# Nanobody mutations against a YhbY family RNA-binding protein

The nanobody covers a patch of loops and helices on its target, a YhbY family RNA-binding protein from *Erysipelothrix*. The patch mixes acidic and amide side chains with exposed backbone and some nonpolar surface. All structures and binding outcomes here are computational predictions, and none comes from an assay.

Target sequence: MLSNADKKKLRSIAHEEKAIVQIGKNGITDTVLESFENALLAHNLVKINLLKSAPVTTDDVAQVLVDQFSVDVISNVGRVLIVYRYNKEGRIII

Starting nanobody: QVQLVESGGGSVQAGGSLRLSCAASGYTDRILGMAWFRQAPGKGDERVAVIYTKGGNTNYADSVKGRFTISQDNAKNTVYLQMNSLKPEDTALYYCASLAIGRGSESSLNWGQGTQVTVSS

Modelled complex:
């Protein structure tokens, strides 16, 4: 589990990242989860943006991602969710 | 496909209580959570409560926090909304929704038809 200091550092890094995964009108789909997993493997810090049309909330998405991918939630504000998973060969090591 | 049937609506005086039920049937093994929404006259939809199947975590709208409780009975594929200390502003059509992983272009939310709750002064 990440410390509060670790989360603060990761939020700073994520501020400069573009949105990597978008969730639209169909919500949490298997294609969205596949795109997320690919992004997580490539970056280990992933920003998820919920379009205004999304029928789900960031809380719904966070619950699914934590349960299925064992990620840490770094930020959950508005329609933007940021998650992290430690990977010793990842781009961002804390 | 999931089918959702709400029940338990009715009329009650302010300060009273009601318990709503939402029974899920059909293809329920992809359900990740269940939510209650309400639509008051002349207003948009408000999500009032959610419960996630795994872990049983819950979340509530500020307008109902402390008064409403969502719960589940997985043996019956049913979720409940216990509504206490009801106010006239709680008057609405209450309906449940299932949250599931959508396939392809299939939406991750499925809706019930709703049950009316009327709270009089």
């Amino acid at each position: 589990m990440l410390s509060n200091a670790d989360k603060k550092k990761l939020r700073s890094i994520a501020h400069e990242e573009k949105a990597i995964v978008q969730i639209g009108k169909n919500g949490i789909t298997d294609t969205v989860l596949e795109s997320f997993e690919n992004a997580l493997l490539a970056h280990n810090l992933v920003k998820i943006n919920l379009l205004k049309s999304a029928p789900v909330t960031t809380d719904d998405v966070a619950q699914v991602l934590v349960d299925q991918f064992s990620v840490d939630v770094i930020s959950n504000v508005g329609r933007v969710l940021i998650v992290y998973r430690y990977n010793k060969e990842g781009r961002i090591i804390i | 496909q999931v089918q959702l049937v709400e029940s338990g609506g009715g009329s009650v005086q302010a300060g009273g209580s009601l318990r709503l039920s939402c029974a899920a049937s059909g293809y329920t093994d992809r359900i990740l959570g269940m939510a209650w929404f309400r639509q008051a006259p002349g207003k948009g939809d408000e999500r009032v409560a959610v419960i996630y199947t795994k872990g049983g975590n819950t979340n509530y709208a500020d307008s109902v926090k402390g008064r409403f409780t969502i719960s589940q009975d997985n043996a019956k594929n049913t979720v409940y909304l216990q509504m206490n200390s009801l106010k006239p502003e709680d008057t609405a059509l209450y309906y449940c929704a299932s949250l599931a992983i959508g396939r392809g272009s299939e939406s991750s939310l499925n809706w019930g038809q709703g049950t009316q709750v009327t709270v009089s002064s």

Numbering is sequential along each chain rather than by an antibody scheme. The target patch comprises loop K25–T29, helical D30 and L33, loop P55–T57, and a helix carrying D59, D60, Q63, V64, D67 and Q68. Initially, the nanobody's CDR3 meets the loops, while CDR1, CDR2 and framework R47 face that helix. All mutations are in the binder. Each design is compared with the reference, the best design so far.

## Design 1

Given G to Q at position 102, the model expects greatly diminished binding. In the reference, this CDR3 glycine forms backbone hydrogen bonds with target I28 and D30. The mutant cannot be placed reliably, plausibly because such a close backbone approach leaves little room for glutamine.

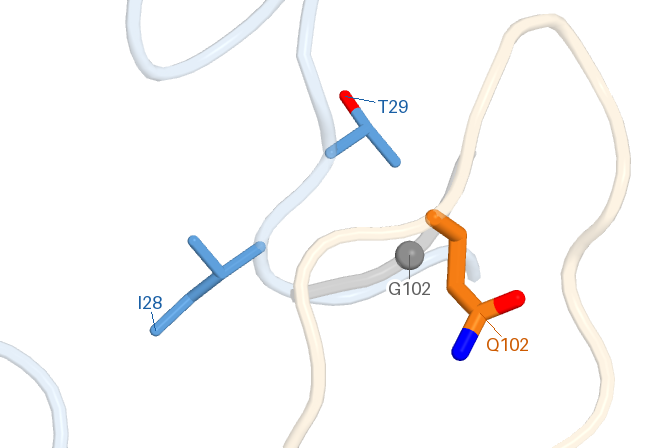
G to Q at position 102 near target I28 and T29, with the old side chain gray, the new one orange and target residues blue. Dashes in these pictures mark polar contacts in a single prediction; the discussion ignores those that don't recur across predictions.

## Design 2

With L to I at position 99, E to Y at 106 and L to G at 109, predicted binding goes down sharply. In the reference CDR3, L99 rests against target D60, E106 grazes target N26 and T29, and L109 lies against target P55. No dependable complex emerges. Glycine removes a nonpolar side chain and tyrosine adds bulk, but their effects are not separated.

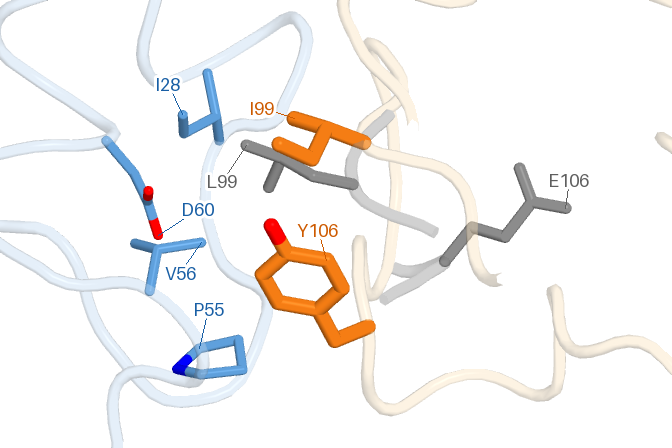
The mutations at positions 99 and 106, with target I28, P55, V56 and D60.

## Design 3

The predicted effect of Y to I at position 52 is strongly detrimental. This CDR2 tyrosine hydrogen-bonds to the side chain and backbone of target D60 and lies against D60 and Q63. Isoleucine offers neither a hydroxyl nor a flat ring, which may explain why the mutant finds no settled orientation.

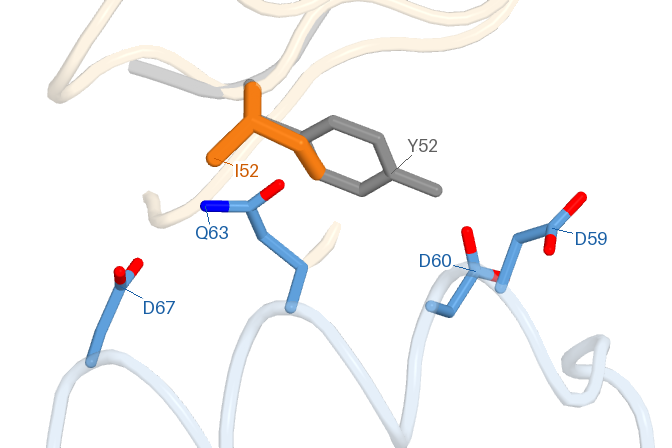
Y to I at position 52, overlaid on the reference pose near target D59, D60, Q63 and D67.

## Design 4

L to I at position 99, on its own, is predicted to be affinity-enhancing. Both side chains rest against target D60, so the contacts do not explain the gain. The result suggests that the loss in design 2 involves its other mutations. This design becomes the reference.

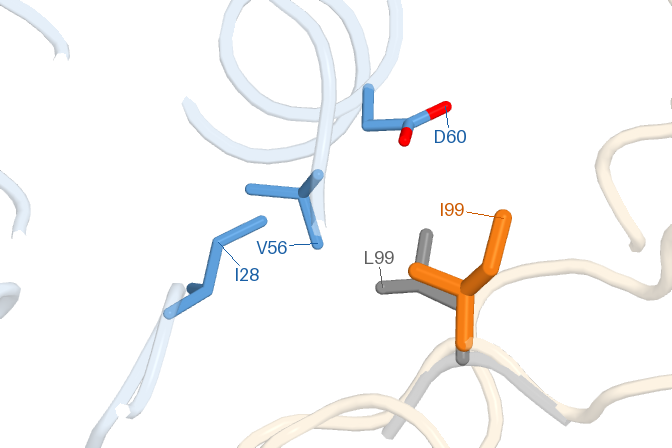
L to I at position 99, with target I28, V56 and D60.

## Design 5

Given R to N at position 30, Y to V at 52, K to R at 54 and L to M at 109, the model expects much weaker binding. In the reference, binder R30 forms a salt bridge with target D30, while Y52, K54 and L109 engage target D60, D67 and P55, respectively. The mutant's placement is uncertain. Losing the charge pair or the tyrosine could each contribute.

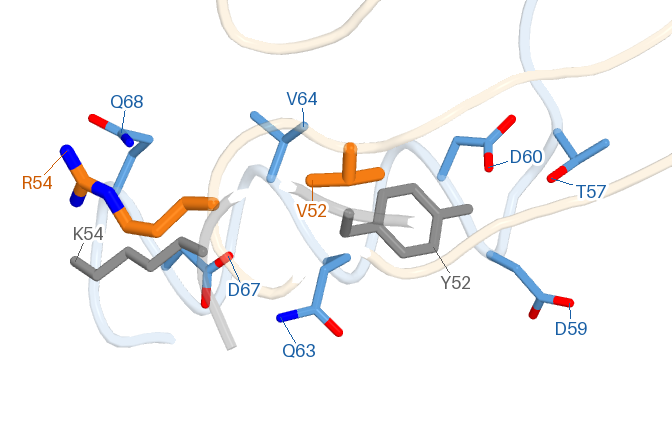
The mutations at positions 52 and 54, with target residues including D60, Q63 and D67.

## Design 6

With A to S at position 100, G to S at 102, R to K at 103 and S to N at 107, predicted binding goes up. Binder positions 100 and 103 still only brush target I28 and D30, and S102 keeps glycine's backbone hydrogen bonds. N107 turns glancing contacts into a hydrogen bond to the target K25 backbone and a closer fit against P55. Binder K54 loses contact with target D67, as does I101 with T29.

Asparagine's longer reach may help, although no mutation is isolated here. All four carry forward into the new reference.

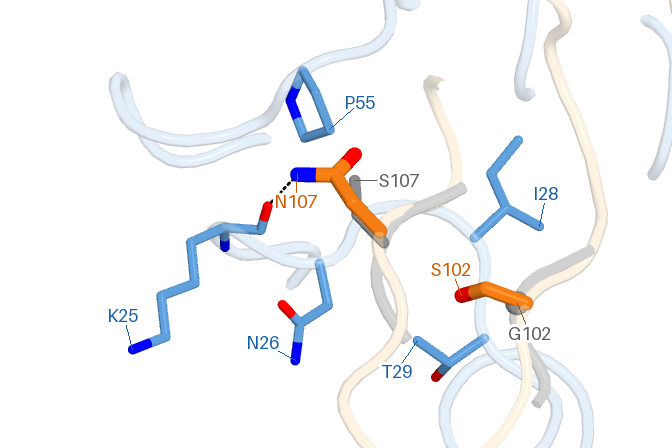
The mutations at positions 102 and 107, with target K25, N26, I28, T29 and P55.

## Design 7

The effect of S to H at position 102 on modelled binding is highly unfavorable. Serine pairs its backbone with target I28 and D30, whereas histidine yields no trustworthy complex. Together with design 1, this suggests a size limit.

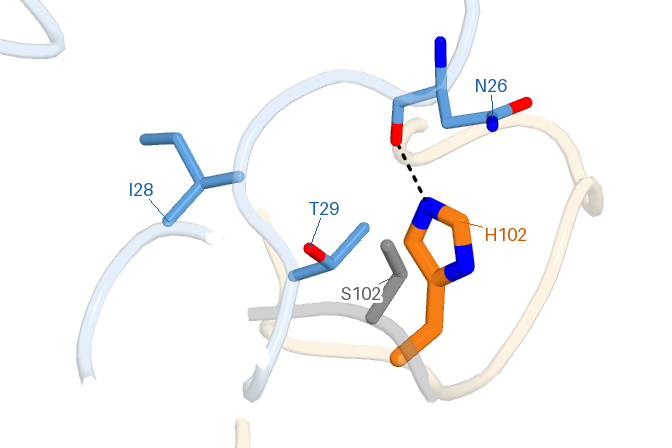
S to H at position 102, with target N26, I28 and T29.

## Design 8

The combination of D to E at position 29, N to T at 57 and E to G at 106 is predicted to be affinity-reducing. Binder position 29 still lacks a stable contact, and 106 still skims target N26. Binder T57 keeps the hydrogen bond to target Q63 and adds packing there. Binder L32, K54 and I101 gain contacts with target I28, D67 and T29, respectively.

However, N107 loses its bond to target K25, and S108 loses its backbone pairing with target N26 and its contact with G27. These losses may outweigh the gains. The reference stands.

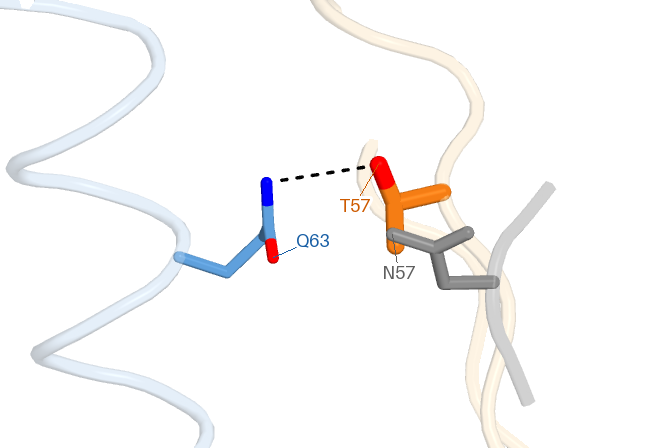
N to T at position 57, with target Q63.

## Design 9

Given L to E at position 32, G to T at 104, S to H at 105 and S to M at 108, the model expects a large loss of binding. In the reference, L32 touches target V64, G104 and S105 skirt target N26, and S108 hydrogen-bonds to the target backbone at N26 and I28. No reliable arrangement is found. Possible causes include a negative charge beside a valine on an acidic helix and a crowded CDR3.

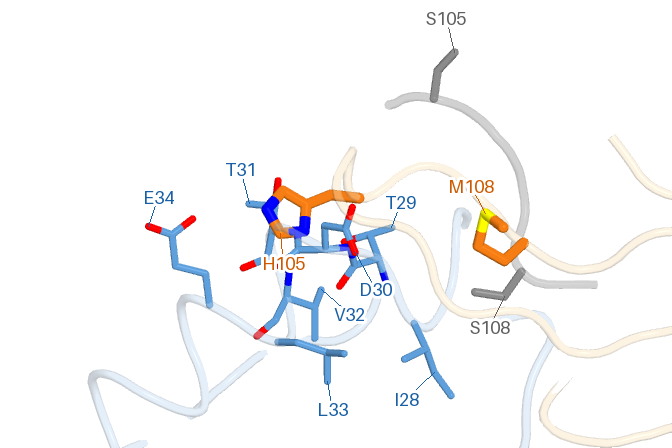
The mutations at positions 105 and 108, overlaid on the reference pose near target I28–E34.

## Design 10

With V to G at position 50, S to R at 100, E to Q at 106 and N to F at 107, predicted binding falls steeply. The first three positions only lightly touch target D60, I28 and N26, respectively. Phenylalanine cannot reproduce N107's side-chain hydrogen bond to the target K25 backbone, and arginine adds considerable bulk. The complex is too uncertain to assign a cause.

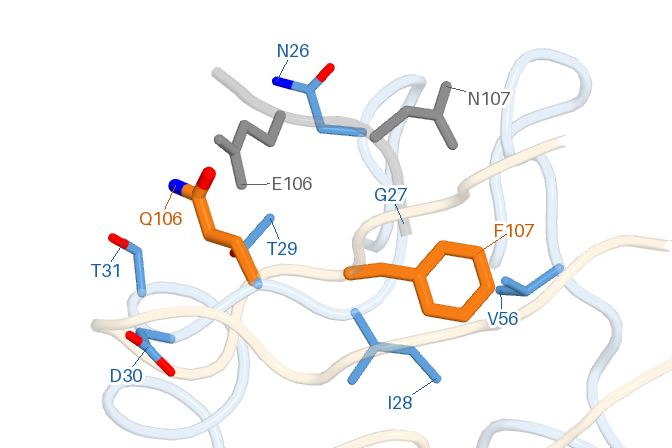
The mutations at positions 106 and 107, overlaid on the reference pose near target N26–T31 and V56.

## Design 11

The predicted effect of G to A at position 33 is roughly neutral. Neither residue makes a lasting target contact from this CDR1 position. Binder L32 and K54 gain contacts with target I28 and D67, while N57 trades its hydrogen bond to target Q63 for packing. The changes may offset one another, and the mutation is not kept.

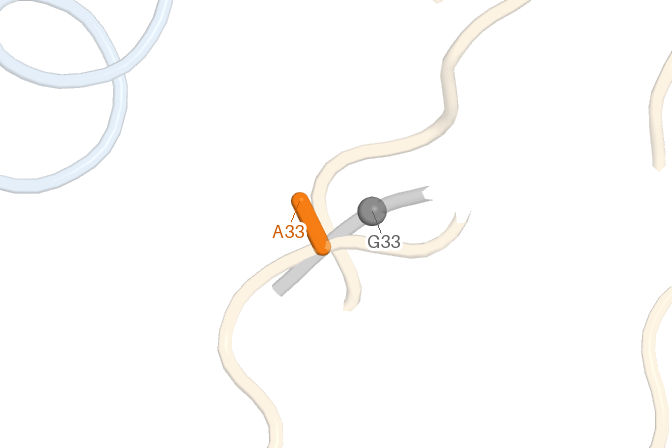
G to A at position 33, with no target residue near enough to draw.

## Design 12

S to Y at position 105 is predicted to be affinity-reducing. Serine grazes target N26, but tyrosine finds no steady partner. Although binder I101 regains target T29, N107 and S108 lose hydrogen bonds to the target backbone at K25 and N26. The ring may unsettle CDR3, and the reference is unchanged.

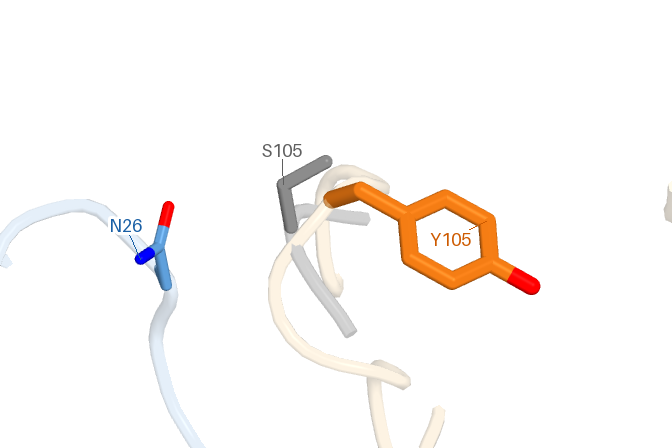
S to Y at position 105, with target N26.

## Design 13

Given N to T at position 57, E to G at 106 and S to G at 108, the model expects improved binding. Binder T57 both hydrogen-bonds to and rests against target Q63. G106 remains peripheral, and G108 gives up serine's hydrogen bonds and packing, merely brushing target N26.

Elsewhere, binder L32, K54 and I101 gain target I28, D67 and T29, respectively. I99 loosens from target D60, and the hydrogen bonds from S102 to target D30 and N107 to target K25 disappear. Binder S102 and G104 now hydrogen-bond to target N26.

Glycines may let CDR3 settle differently. Design 8 shares two of these mutations, so the opposite outcome could reflect G108, the absence of E29, or both. This design becomes the reference.

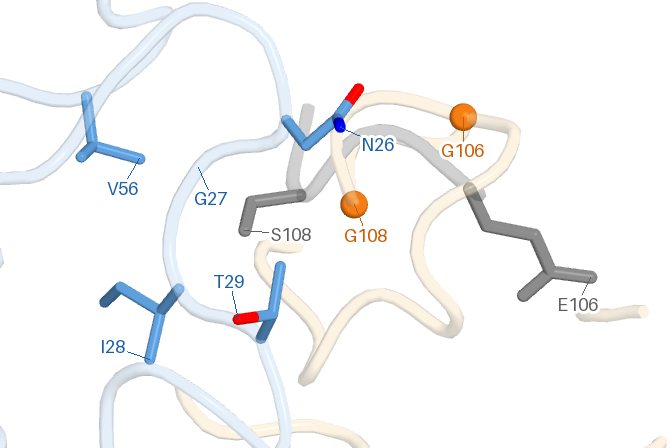
The mutations at positions 106 and 108, with target N26–T29 and V56.

## Design 14

With S to G at position 102, predicted binding goes down. Glycine preserves the backbone pairing with target I28 but loses serine's hydrogen bond to the N26 backbone and its contact with T29. Binder G104 also loses its bond to target N26, although N107 gains contact there. The small hydroxyl side chain appears useful, and S102 stays.

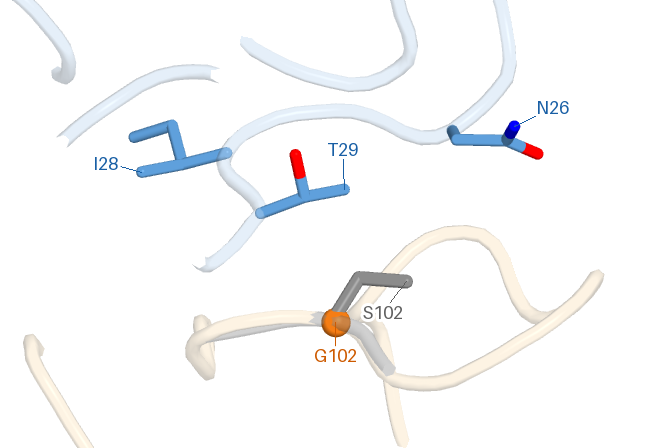
S to G at position 102, with target N26, I28 and T29.

## Design 15

The predicted effect of R to N at position 30, L to Y at 32, G to F at 55 and S to T at 100 is severely detrimental. Binder N30 loses the salt bridge to target D30. Y32 keeps target V64 and gives up I28, while reaching D67 and hydrogen-bonding to Q68. Binder F55 and T100 make only marginal contacts.

Binder I101 gains target I28, but T57 loses target Q63 and G104 loses its bond to N26. The new contacts apparently fail to compensate for the lost polar ones.

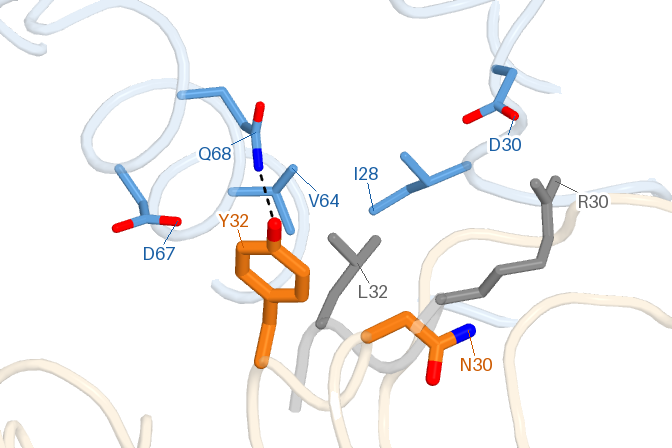
The mutations at positions 30 and 32, with target I28, D30, V64, D67 and Q68.

## Design 16

The combination of R to H at position 30, L to I at 32 and I to Y at 99 is predicted to be strongly affinity-reducing. Mostly uncharged histidine is a poor substitute in the salt bridge to target D30. Isoleucine reshapes the side chain touching target I28 and V64, and tyrosine adds bulk near V56 and D60. With no convincing complex, these possible causes remain unresolved.

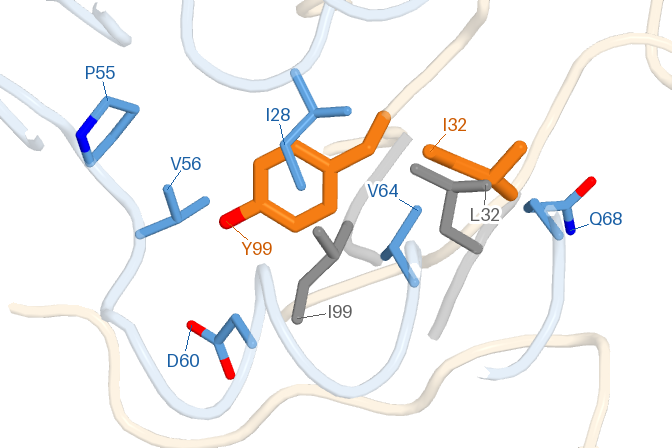
The mutations at positions 32 and 99, with target residues including I28, V56, D60 and V64.

## Design 17

Given S to W at position 102, the model expects far weaker binding. Serine fits closely against target N26, I28 and T29, while the tryptophan mutant has no well-defined placement. As with glutamine and histidine, crowding is the likely reason.

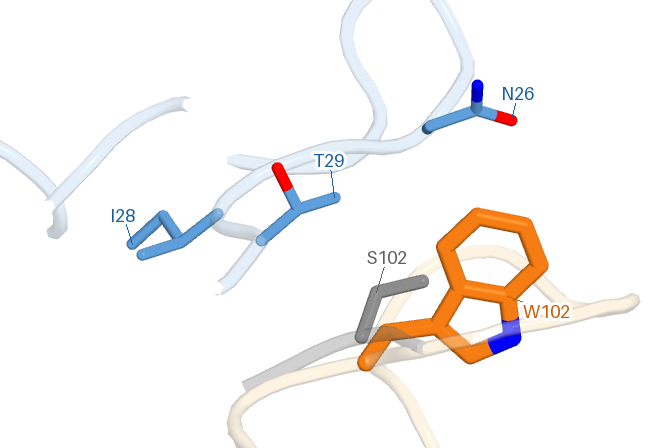
S to W at position 102, with target N26, I28 and T29.

## Design 18

With Y to H at position 52, I to V at 99, G to S at 104 and L to K at 109, predicted binding drops markedly. In the reference, Y52 engages target D60 and Q63, I99 skims V56 and D60, G104 bonds through its backbone to N26, and L109 covers P55. The mutant cannot be positioned with confidence. Histidine's shorter reach and a charge beside proline are plausible, unseparated causes.

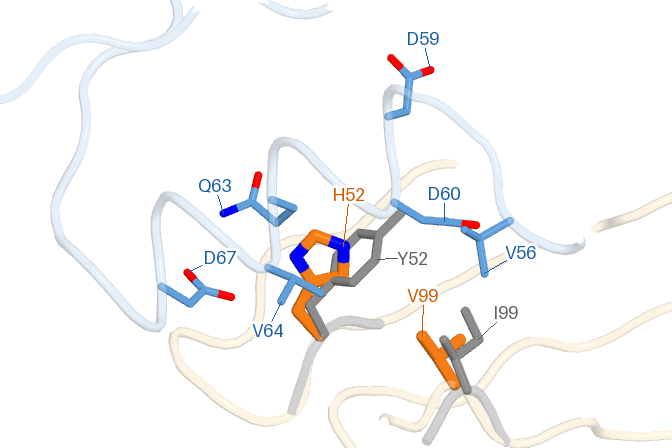
The mutations at positions 52 and 99, overlaid on the reference pose near target residues including V56, D60 and Q63.

## Design 19

The effect of G to Y at position 55, S to G at 102 and N to S at 107 on predicted binding is unfavorable. Binder Y55 gains packing against target D67, but G102 retains only the I28 backbone pairing, and S107 loses target P55. The hydrogen bonds from binder T57 to target Q63 and G104 to N26 also disappear. Design 14 suggests that G102 accounts for at least part of the loss.

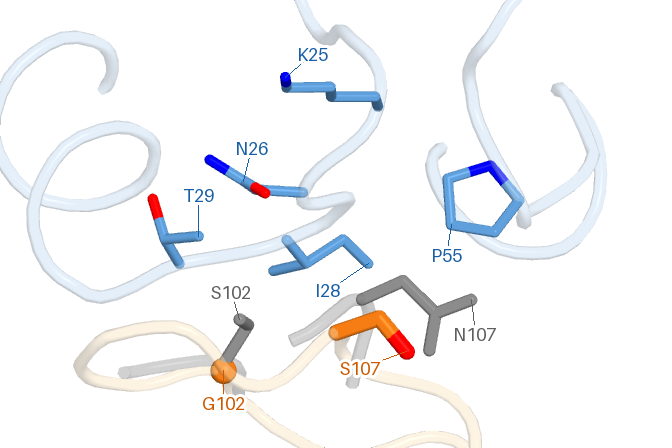
The mutations at positions 102 and 107, with target K25, N26, I28, T29 and P55.

## Best design

Design 13 is the best overall, combining the mutations of designs 4, 6 and 13. It is predicted to bind far better than the starting nanobody, and its interface is modelled with confidence.

Final sequence: QVQLVESGGGSVQAGGSLRLSCAASGYTDRILGMAWFRQAPGKGDERVAVIYTKGGTTNYADSVKGRFTISQDNAKNTVYLQMNSLKPEDTALYYCASISISKGSGNGLNWGQGTQVTVSS

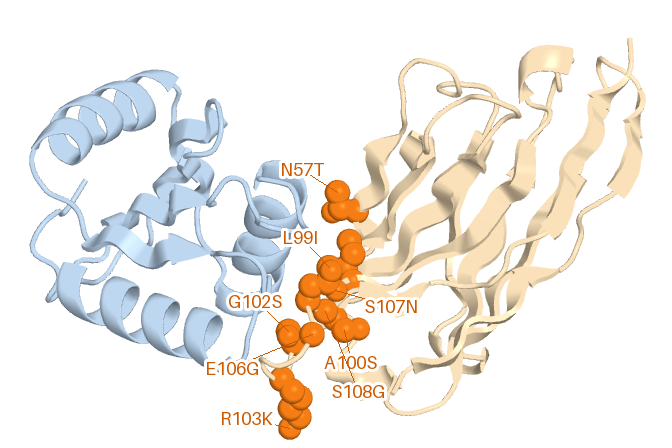
The final complex, with the target pale blue, the binder pale orange and the side chains that differ from the start shown as orange spheres.

## What the predictions favor

Along the target's N26–T29 loop, the predictions favor small CDR3 residues that allow close backbone hydrogen bonding. Serine is the best residue tested at binder position 102, with G104 bonding nearby. G106 and G108 belong to the best design, although neither is tested alone.

On the acidic helix, the predictions favor binder Y52, whose hydroxyl and ring suit target D60 and Q63. Binder T57 also engages Q63, and K54 lies against D67. Arginines at binder positions 30 and 47 pair with target D30 and D60, though their individual contributions are not isolated.

Nonpolar side chains complete the modelled interface: binder L32 against target I28 and V64, I101 against T29, D30 and L33, and L109, alongside polar N107, against P55. Isoleucine is preferred to leucine at binder position 99.

The predictions argue most clearly against large side chains at binder position 102, tyrosine at 105 and replacement of Y52. Designs that remove R30 also fare poorly, though always with other mutations present.